Researcher: The target is a MoaD family protein from Caldisericota.

Target sequence: MAHVKIKMYATIREKFKEGEVEIDAETVIDAIKKMVEKYPILRDEVLNENGSLKNDYIYLLNGRNVEFLEKGNTPLKDGDKISIFPPVAGG

Starting nanobody sequence: QVQLQESGGGLVQAGGSLRLSCAASGSIYRIYIMGWYRQAPGKQRELLASIDDYGDAEYADSVKDRFTISRDNAKNTVYLQINSLKPEDTAVYYCNSFAILSKYDYGWYWGQGTQVTVSS

The two are predicted to dock like this:
Amino acid sequence: MAHVKIKMYATIREKFKEGEVEIDAETVIDAIKKMVEKYPILRDEVLNENGSLKNDYIYLLNGRNVEFLEKGNTPLKDGDKISIFPPVAGG
Amino acid sequence: QVQLQESGGGLVQAGGSLRLSCAASGSIYRIYIMGWYRQAPGKQRELLASIDDYGDAEYADSVKDRFTISRDNAKNTVYLQINSLKPEDTAVYYCNSFAILSKYDYGWYWGQGTQVTVSS
């Protein structure tokens, strides 16, 4: 278990004005799931309906995109910061 | 395709101040995070301050009493006011940003750095 901070950006903050949550968790996906359990309004904003990370979202661990790590299974350490960004429009 | 240009560095006497600027240019959809780092000879690059697009700033404990980060979203420019400078602050100062260019083109971009030299 690591004590970590999750910071949310852009349109996610419009639905969750606190914008930041502290969570005890073992991995990136574990932290996000626990946050959603505590704040159900975030469920569809930060995870797919099946509970997986959204492919078009950006999830950073201490500034590193988790796509270049172990994705949702990336382990956490005390003091880590997870950042979540929703997709851009268009493309 | 994002260019970051630092300016405002130079030689300054101990106790003095400088204001560093870093302008981002290019085909940018949005910049979520801008930050300042420094690297002294023989040391690792260290984070000094970061600021998000809502203006929420975070500082390293070593500098939070003397440095102030701010940002102008209309100009895609970040500033670092560095006060009460000490010889130990001598370093190359880098800005970076987490920028989105398109749906599949995003990441961290770095400037080339600006030298700050503090004389006693």

Modeller: Every structure here, and every verdict on whether a mutation strengthens, weakens or preserves binding, is computed rather than measured.

Researcher: Numbering the nanobody sequentially, what happens with valine in place of Ile31 and alanine in place of Ser102?

Modeller: Computed binding goes up, and this design becomes the incumbent. Position 31 in CDR1 makes no lasting target contact either way, while position 102 in CDR3 grazes the target's Val88 before and after. The contacts don't explain the gain, and neither mutation can be credited alone.

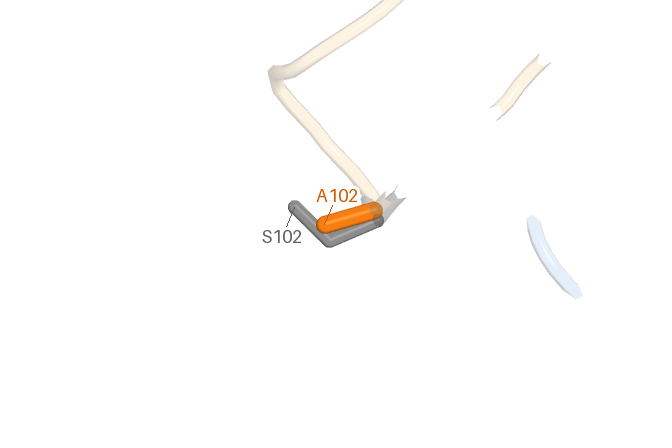
Alanine in place of Ser102, with no target residue near enough to draw; close-ups show old side chains gray, new ones orange and target residues blue. The close-ups each come from a single predicted structure, whose polar contacts are dashed; the text follows the consensus of the predictions, so the two can differ.

Researcher: What about tyrosine in place of Asp105 in CDR3?

Modeller: The predicted effect is neutral, so Asp105 stays. Neither side chain engages the target steadily, which may be why trading a charge for a ring matters little.

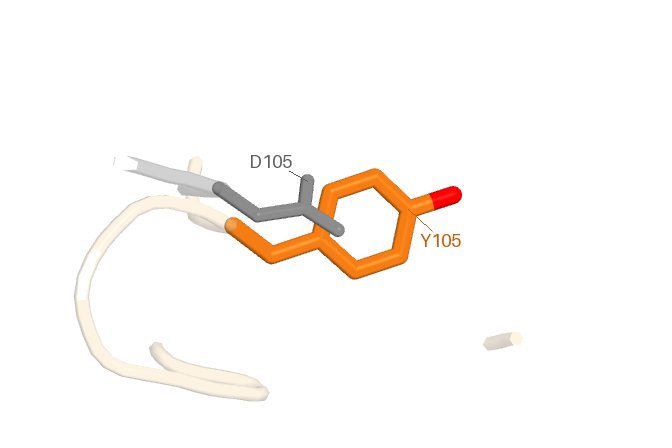
Tyrosine in place of Asp105, with no target residue close enough to show.

Researcher: And valine in place of Ile33 in CDR1?

Modeller: Computed binding goes down sharply. Ile33 lightly touches the target's Tyr9 and Phe85, and with valine no reliable binding arrangement emerges. Isoleucine's extra carbon may fill space beside those rings, though such light contact hardly explains so large a loss.

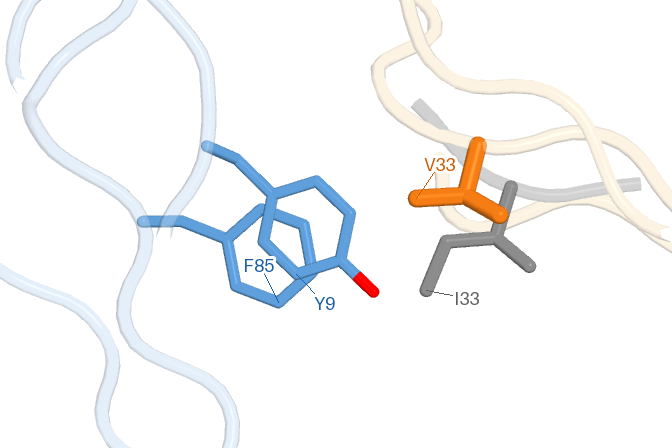
Valine in place of Ile33, with target Tyr9 and Phe85.

Researcher: How does glutamate in place of Asp52 in CDR2 fare?

Modeller: It is disfavored by the calculation. Asp52 forms salt bridges with the target's Lys7 and Arg13 and rests against its Tyr9. Glutamate keeps the charge, yet the complex becomes uncertain, suggesting that length matters here.

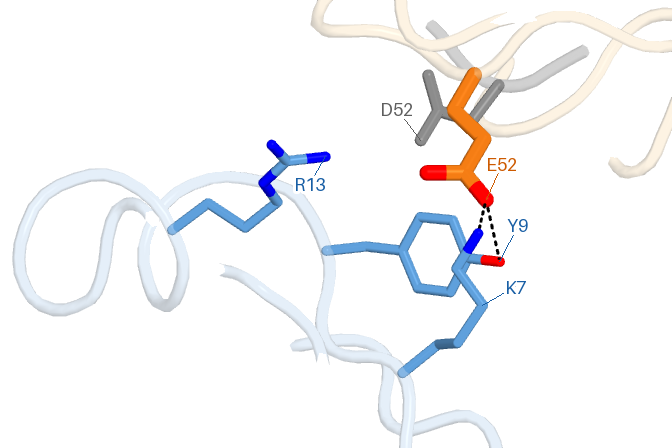
Glutamate in place of Asp52, with target Lys7, Tyr9 and Arg13.

Researcher: Then serine in place of Asp52?

Modeller: That design is predicted to bind more weakly, again without a dependable placement. Serine is short but cannot form salt bridges. Taken with glutamate, this implies the site needs both aspartate's charge and its reach.

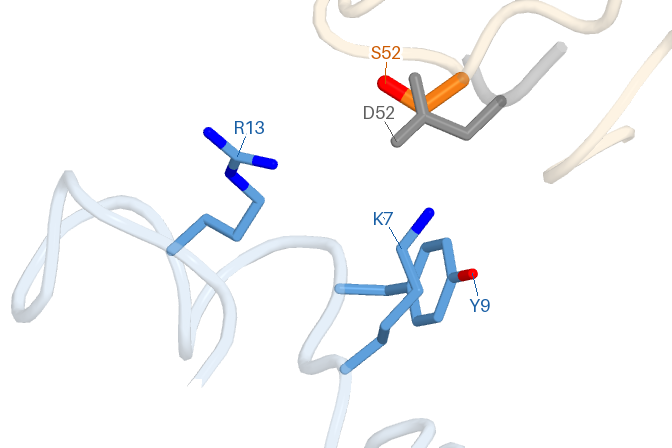
Serine in place of Asp52, with target Lys7, Tyr9 and Arg13.

Researcher: What of leucine in place of Phe98 and leucine in place of Ala102, both in CDR3?

Modeller: The predicted effect is strongly negative. Phe98 lies against the target's hydrophobic Ile58, Leu60 and Phe85, while Ala102 only brushes its Val88. The mutant cannot be placed with confidence. Losing the ring is a plausible cause, but added bulk at 102 could also contribute.

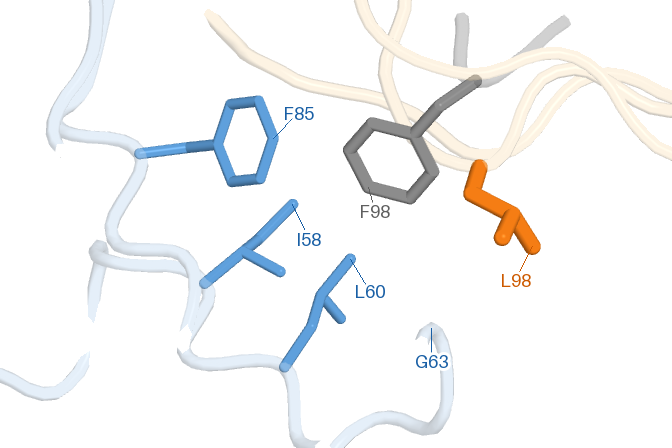
Leucine in place of Phe98, with target Ile58, Leu60, Gly63 and Phe85.

Researcher: Suppose we have methionine in place of Glu58 in CDR2?

Modeller: Computed binding goes far down. The binder's Glu58 makes a salt bridge with the target's Lys81. Neutral methionine cannot, and the model finds no convincing pose, so that charge pair probably helps anchor the nanobody.

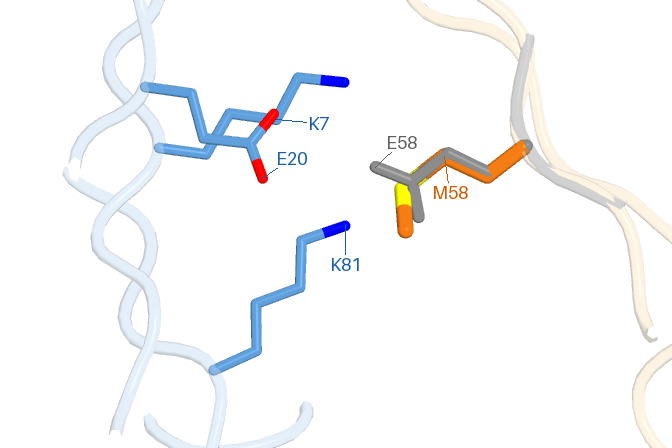
Methionine in place of Glu58, laid onto the earlier design's pose, with target Lys7, Glu20 and Lys81.

Researcher: And isoleucine in place of Asp53 in CDR2?

Modeller: This is favored by the calculation and becomes the incumbent. Both side chains only skim the target's Tyr9, but the binder's Tyr54 now settles against that ring. Meanwhile, binder Tyr32 loses contact with target Ala10, and binder Asp52 loses its bridge to target Arg13. A nonpolar residue may suit the edge of Tyr9 better than an unpaired charge.

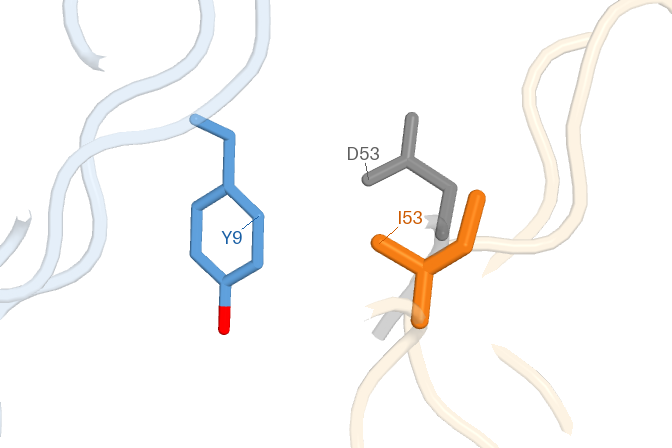
Isoleucine in place of Asp53, with target Tyr9.

Researcher: What does valine in place of Tyr106 in CDR3 do?

Modeller: Computed binding goes down, although valine, like tyrosine, contacts the target's Ile58. The binder even gains a hydrogen bond from Asp52 to target Tyr9, and its Ile100 and Tyr104 reach target Val88. Perhaps a broad ring covers Ile58 better than a small branched group.

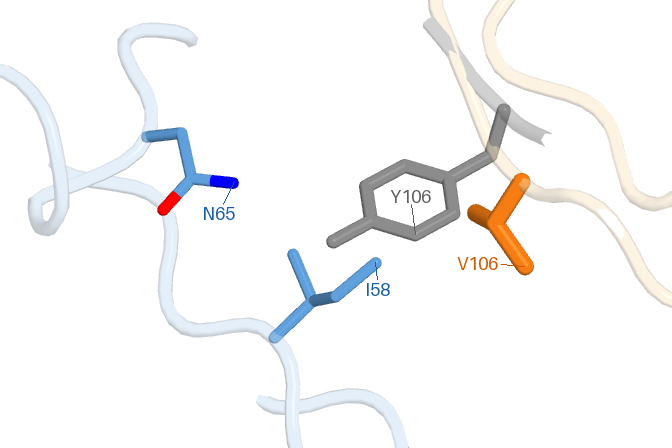
Valine in place of Tyr106, with target Ile58 and Asn65.

Researcher: How about tryptophan in place of Glu58?

Modeller: The calculation strongly disfavors it. The salt bridge to the target's Lys81 gives way to a glancing touch, and new packing between binder Ile100 and target Val88 doesn't compensate. As with methionine, the missing negative charge is the likely problem.

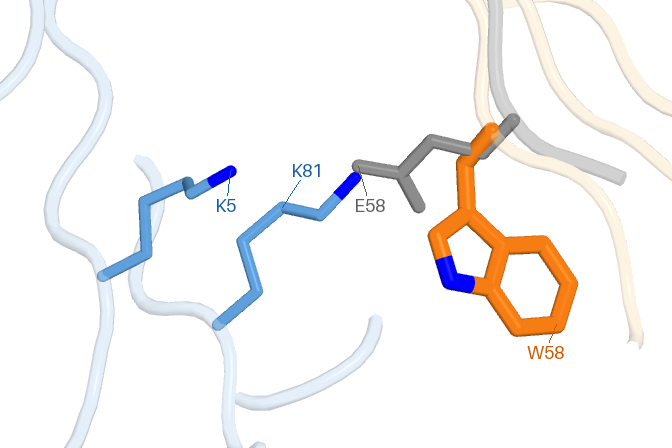
Tryptophan in place of Glu58, with target Lys5 and Lys81.

Researcher: And arginine in place of Tyr32 in CDR1?

Modeller: It is predicted to bind much more weakly. Tyr32 nestles against the target's Tyr9 and Phe85, whereas arginine leaves the docking unresolved. A flexible, charged chain is presumably a poor substitute among aromatic rings.

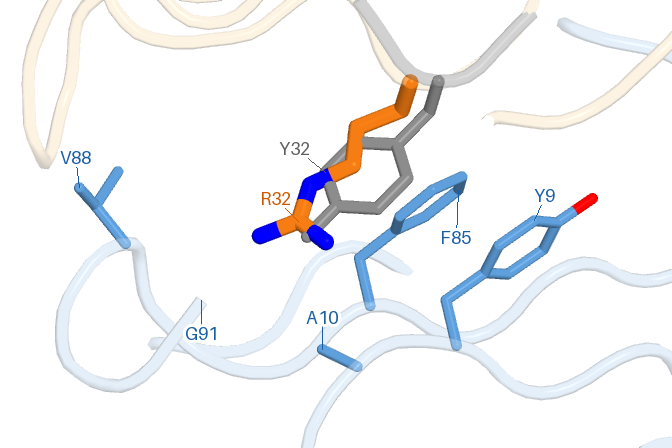
Arginine in place of Tyr32, with target Tyr9, Ala10, Phe85 and Val88.

Researcher: The target has positive charges near CDR2. What about aspartate in place of Tyr54?

Modeller: The predicted effect is negative. Tyr54 lies against the target's Tyr9 and Arg13 and hydrogen-bonds to the backbone of its Ala10. Aspartate gives up Tyr9 and Ala10 for salt bridges with Lys7 and Arg13, while the binder's Asp52 gains a hydrogen bond to Tyr9 and its Ile53 moves closer. The ring's fit seems worth more than extra charge pairs.

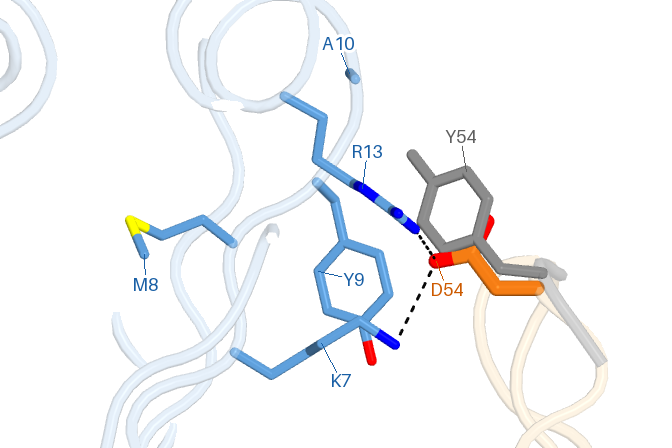
Aspartate in place of Tyr54, with target Lys7, Tyr9, Ala10 and Arg13.

Researcher: What if phenylalanine in place of Tyr29 in CDR1 accompanies aspartate in place of Tyr54?

Modeller: Computed binding again goes down against the incumbent. Phe29 keeps tyrosine's contact with the target's Val88, and Asp54 makes the same trade as before. Since aspartate alone is also disfavored, it probably accounts for the loss.

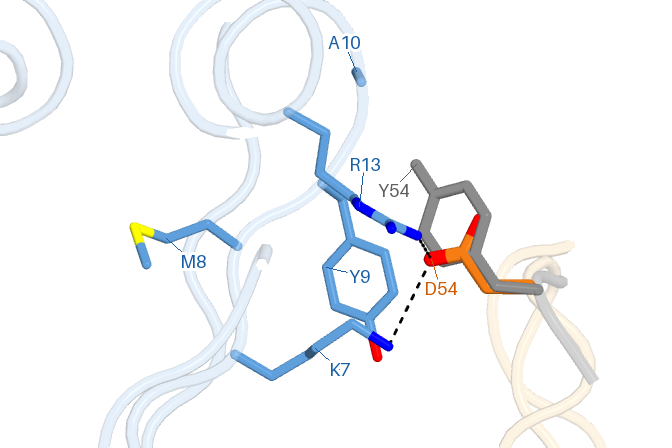
Aspartate in place of Tyr54 in the double mutant, with target Lys7, Tyr9, Ala10 and Arg13.

Researcher: And valine in place of Asp52 with tryptophan in place of Ile53?

Modeller: The pair is heavily disfavored by the calculation, and no trustworthy complex results. Valine cannot keep the salt bridge to the target's Lys7, and tryptophan adds bulk where isoleucine just reaches its Tyr9. Either could be responsible.

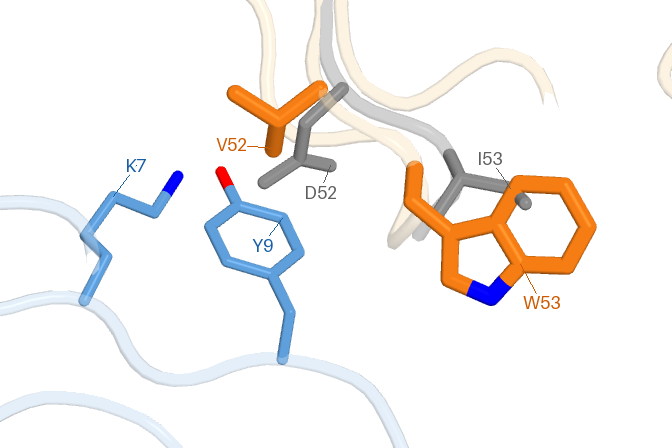
Valine in place of Asp52 and tryptophan in place of Ile53, laid onto the earlier design's pose, with target Lys7 and Tyr9.

Researcher: How about methionine in place of Tyr32 with glutamate in place of Tyr54?

Modeller: Computed binding goes down steeply. Met32 still meets the target's Tyr9 and Phe85. Glu54 still meets its Tyr9 and Arg13, adding a salt bridge to the latter, but loses the Ala10 backbone bond. The binder's Phe98 also leaves Phe85, although its Ile33, Asp52 and Ile53 gain contacts. Removing both rings may loosen the fit, but their shares cannot be separated.

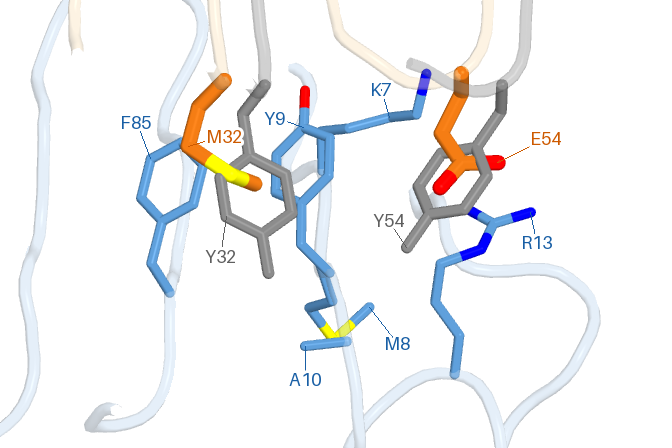
Methionine in place of Tyr32 and glutamate in place of Tyr54, with target Tyr9, Ala10, Arg13 and Phe85.

Researcher: What about arginine in place of Tyr106?

Modeller: The design is predicted to bind more weakly. Arginine still leans on the target's Ile58, and binder Asp52 gains a hydrogen bond to target Tyr9. With both valine and arginine falling short, the aromatic ring itself appears to matter.

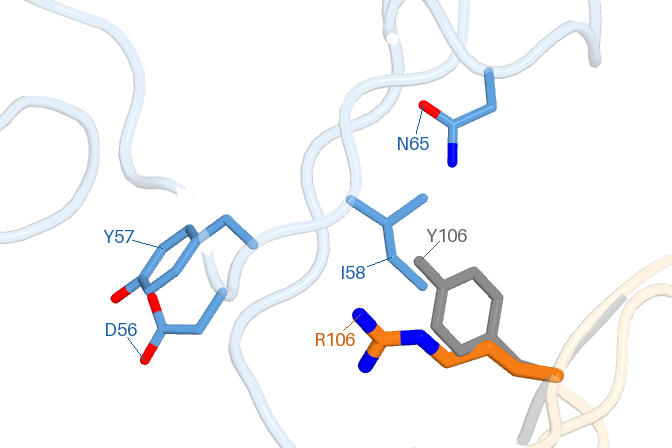
Arginine in place of Tyr106, with target Asp56, Ile58 and Asn65.

Researcher: And tryptophan in place of Lys103 in CDR3?

Modeller: The calculation disfavors it. Lysine sits loosely by the target's Asp56, Pro87 and Val88, while tryptophan rests on its terminal Gly91 instead. That flexible tail may offer little grip, and any attraction to the target's Asp56 is lost.

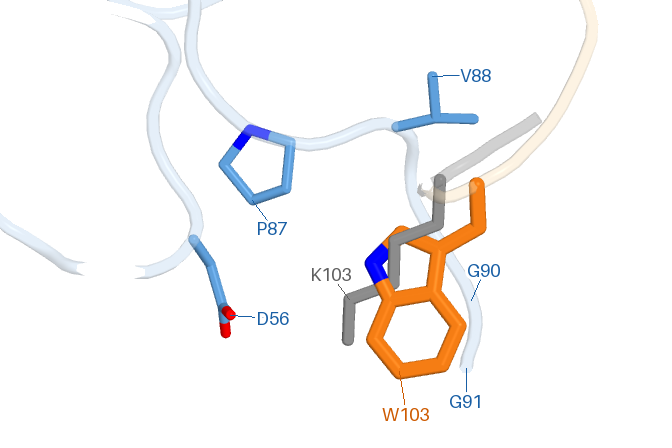
Tryptophan in place of Lys103, with target Asp56, Pro87, Val88 and Gly91.

Researcher: What does glutamate in place of Arg30 in CDR1 do?

Modeller: The predicted effect is positive, making this the incumbent. Neither residue holds a persistent target contact, so direct interactions don't explain it. Reversing the charge might help through longer-range electrostatics or the loop's shape.

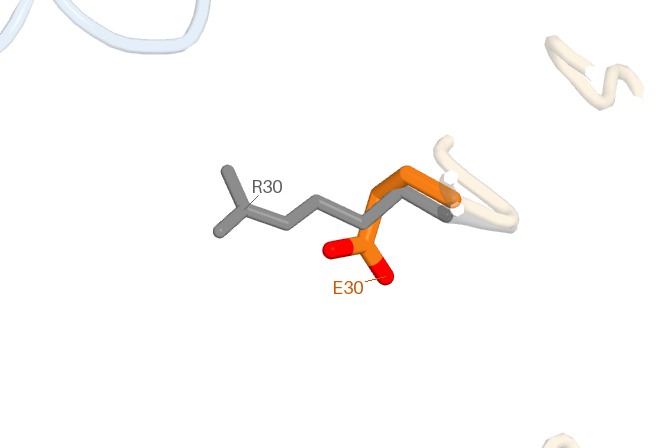
Glutamate in place of Arg30, with no target residue within drawing range.

Researcher: And valine in place of Ile100 in CDR3?

Modeller: Computed binding is essentially unchanged, and the incumbent stands. Isoleucine presses on the target's Ile58, whereas valine only grazes Ile58 and Val88. Closer packing of binder Ile53 on target Tyr9 may offset that.

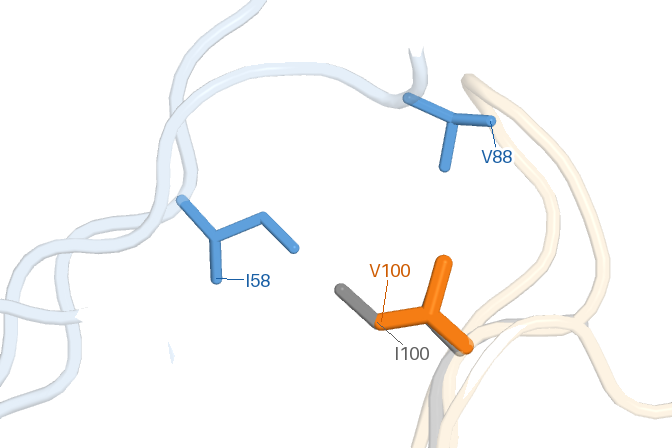
Valine in place of Ile100, with target Ile58 and Val88.

Researcher: Which design comes out best overall?

Modeller: The one carrying Glu30, Val31, Ile53 and Ala102. It is predicted to bind much more tightly than the starting nanobody, with moderate confidence in the modelled interface.

Its sequence: QVQLQESGGGLVQAGGSLRLSCAASGSIYEVYIMGWYRQAPGKQRELLASIDIYGDAEYADSVKDRFTISRDNAKNTVYLQINSLKPEDTAVYYCNSFAILAKYDYGWYWGQGTQVTVSS

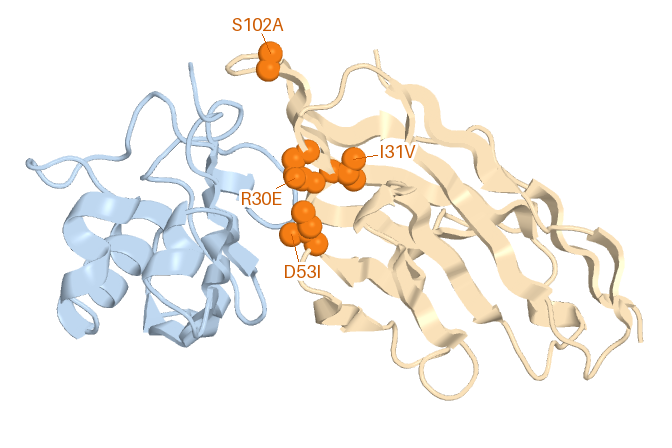
The whole final complex, with the target pale blue, the binder pale orange and side chains that differ from the start as orange spheres.

Researcher: So what does this target want from a binder?

Modeller: The predictions favor aromatic side chains over its hydrophobic face. Binder Tyr32 covers target Tyr9, Ala10 and Phe85, and Phe98 covers target Ile58, Leu60 and Phe85. Binder Tyr54 lies on target Tyr9 and Arg13 and bonds to the Ala10 backbone, while Tyr106 meets target Ile58 and bonds to Asn65. Binder Tyr29 and Trp108 add contacts at target Val88 and Gly63, respectively, though neither is tested alone.

They also favor precisely placed acids: binder Asp52 for target Lys7, and binder Glu58 for target Lys81. The binder's Asp56, never mutated, pairs with target Lys7 and Arg13.

The gains come at the margins, from isoleucine at binder position 53, glutamate at 30, and valine at 31 together with alanine at 102. The calculations argue against shortening the binder's Ile33, lengthening Asp52, neutralizing Asp52 or Glu58, putting tryptophan at 103, or trading the central rings for charged or smaller side chains, even when new salt bridges appear.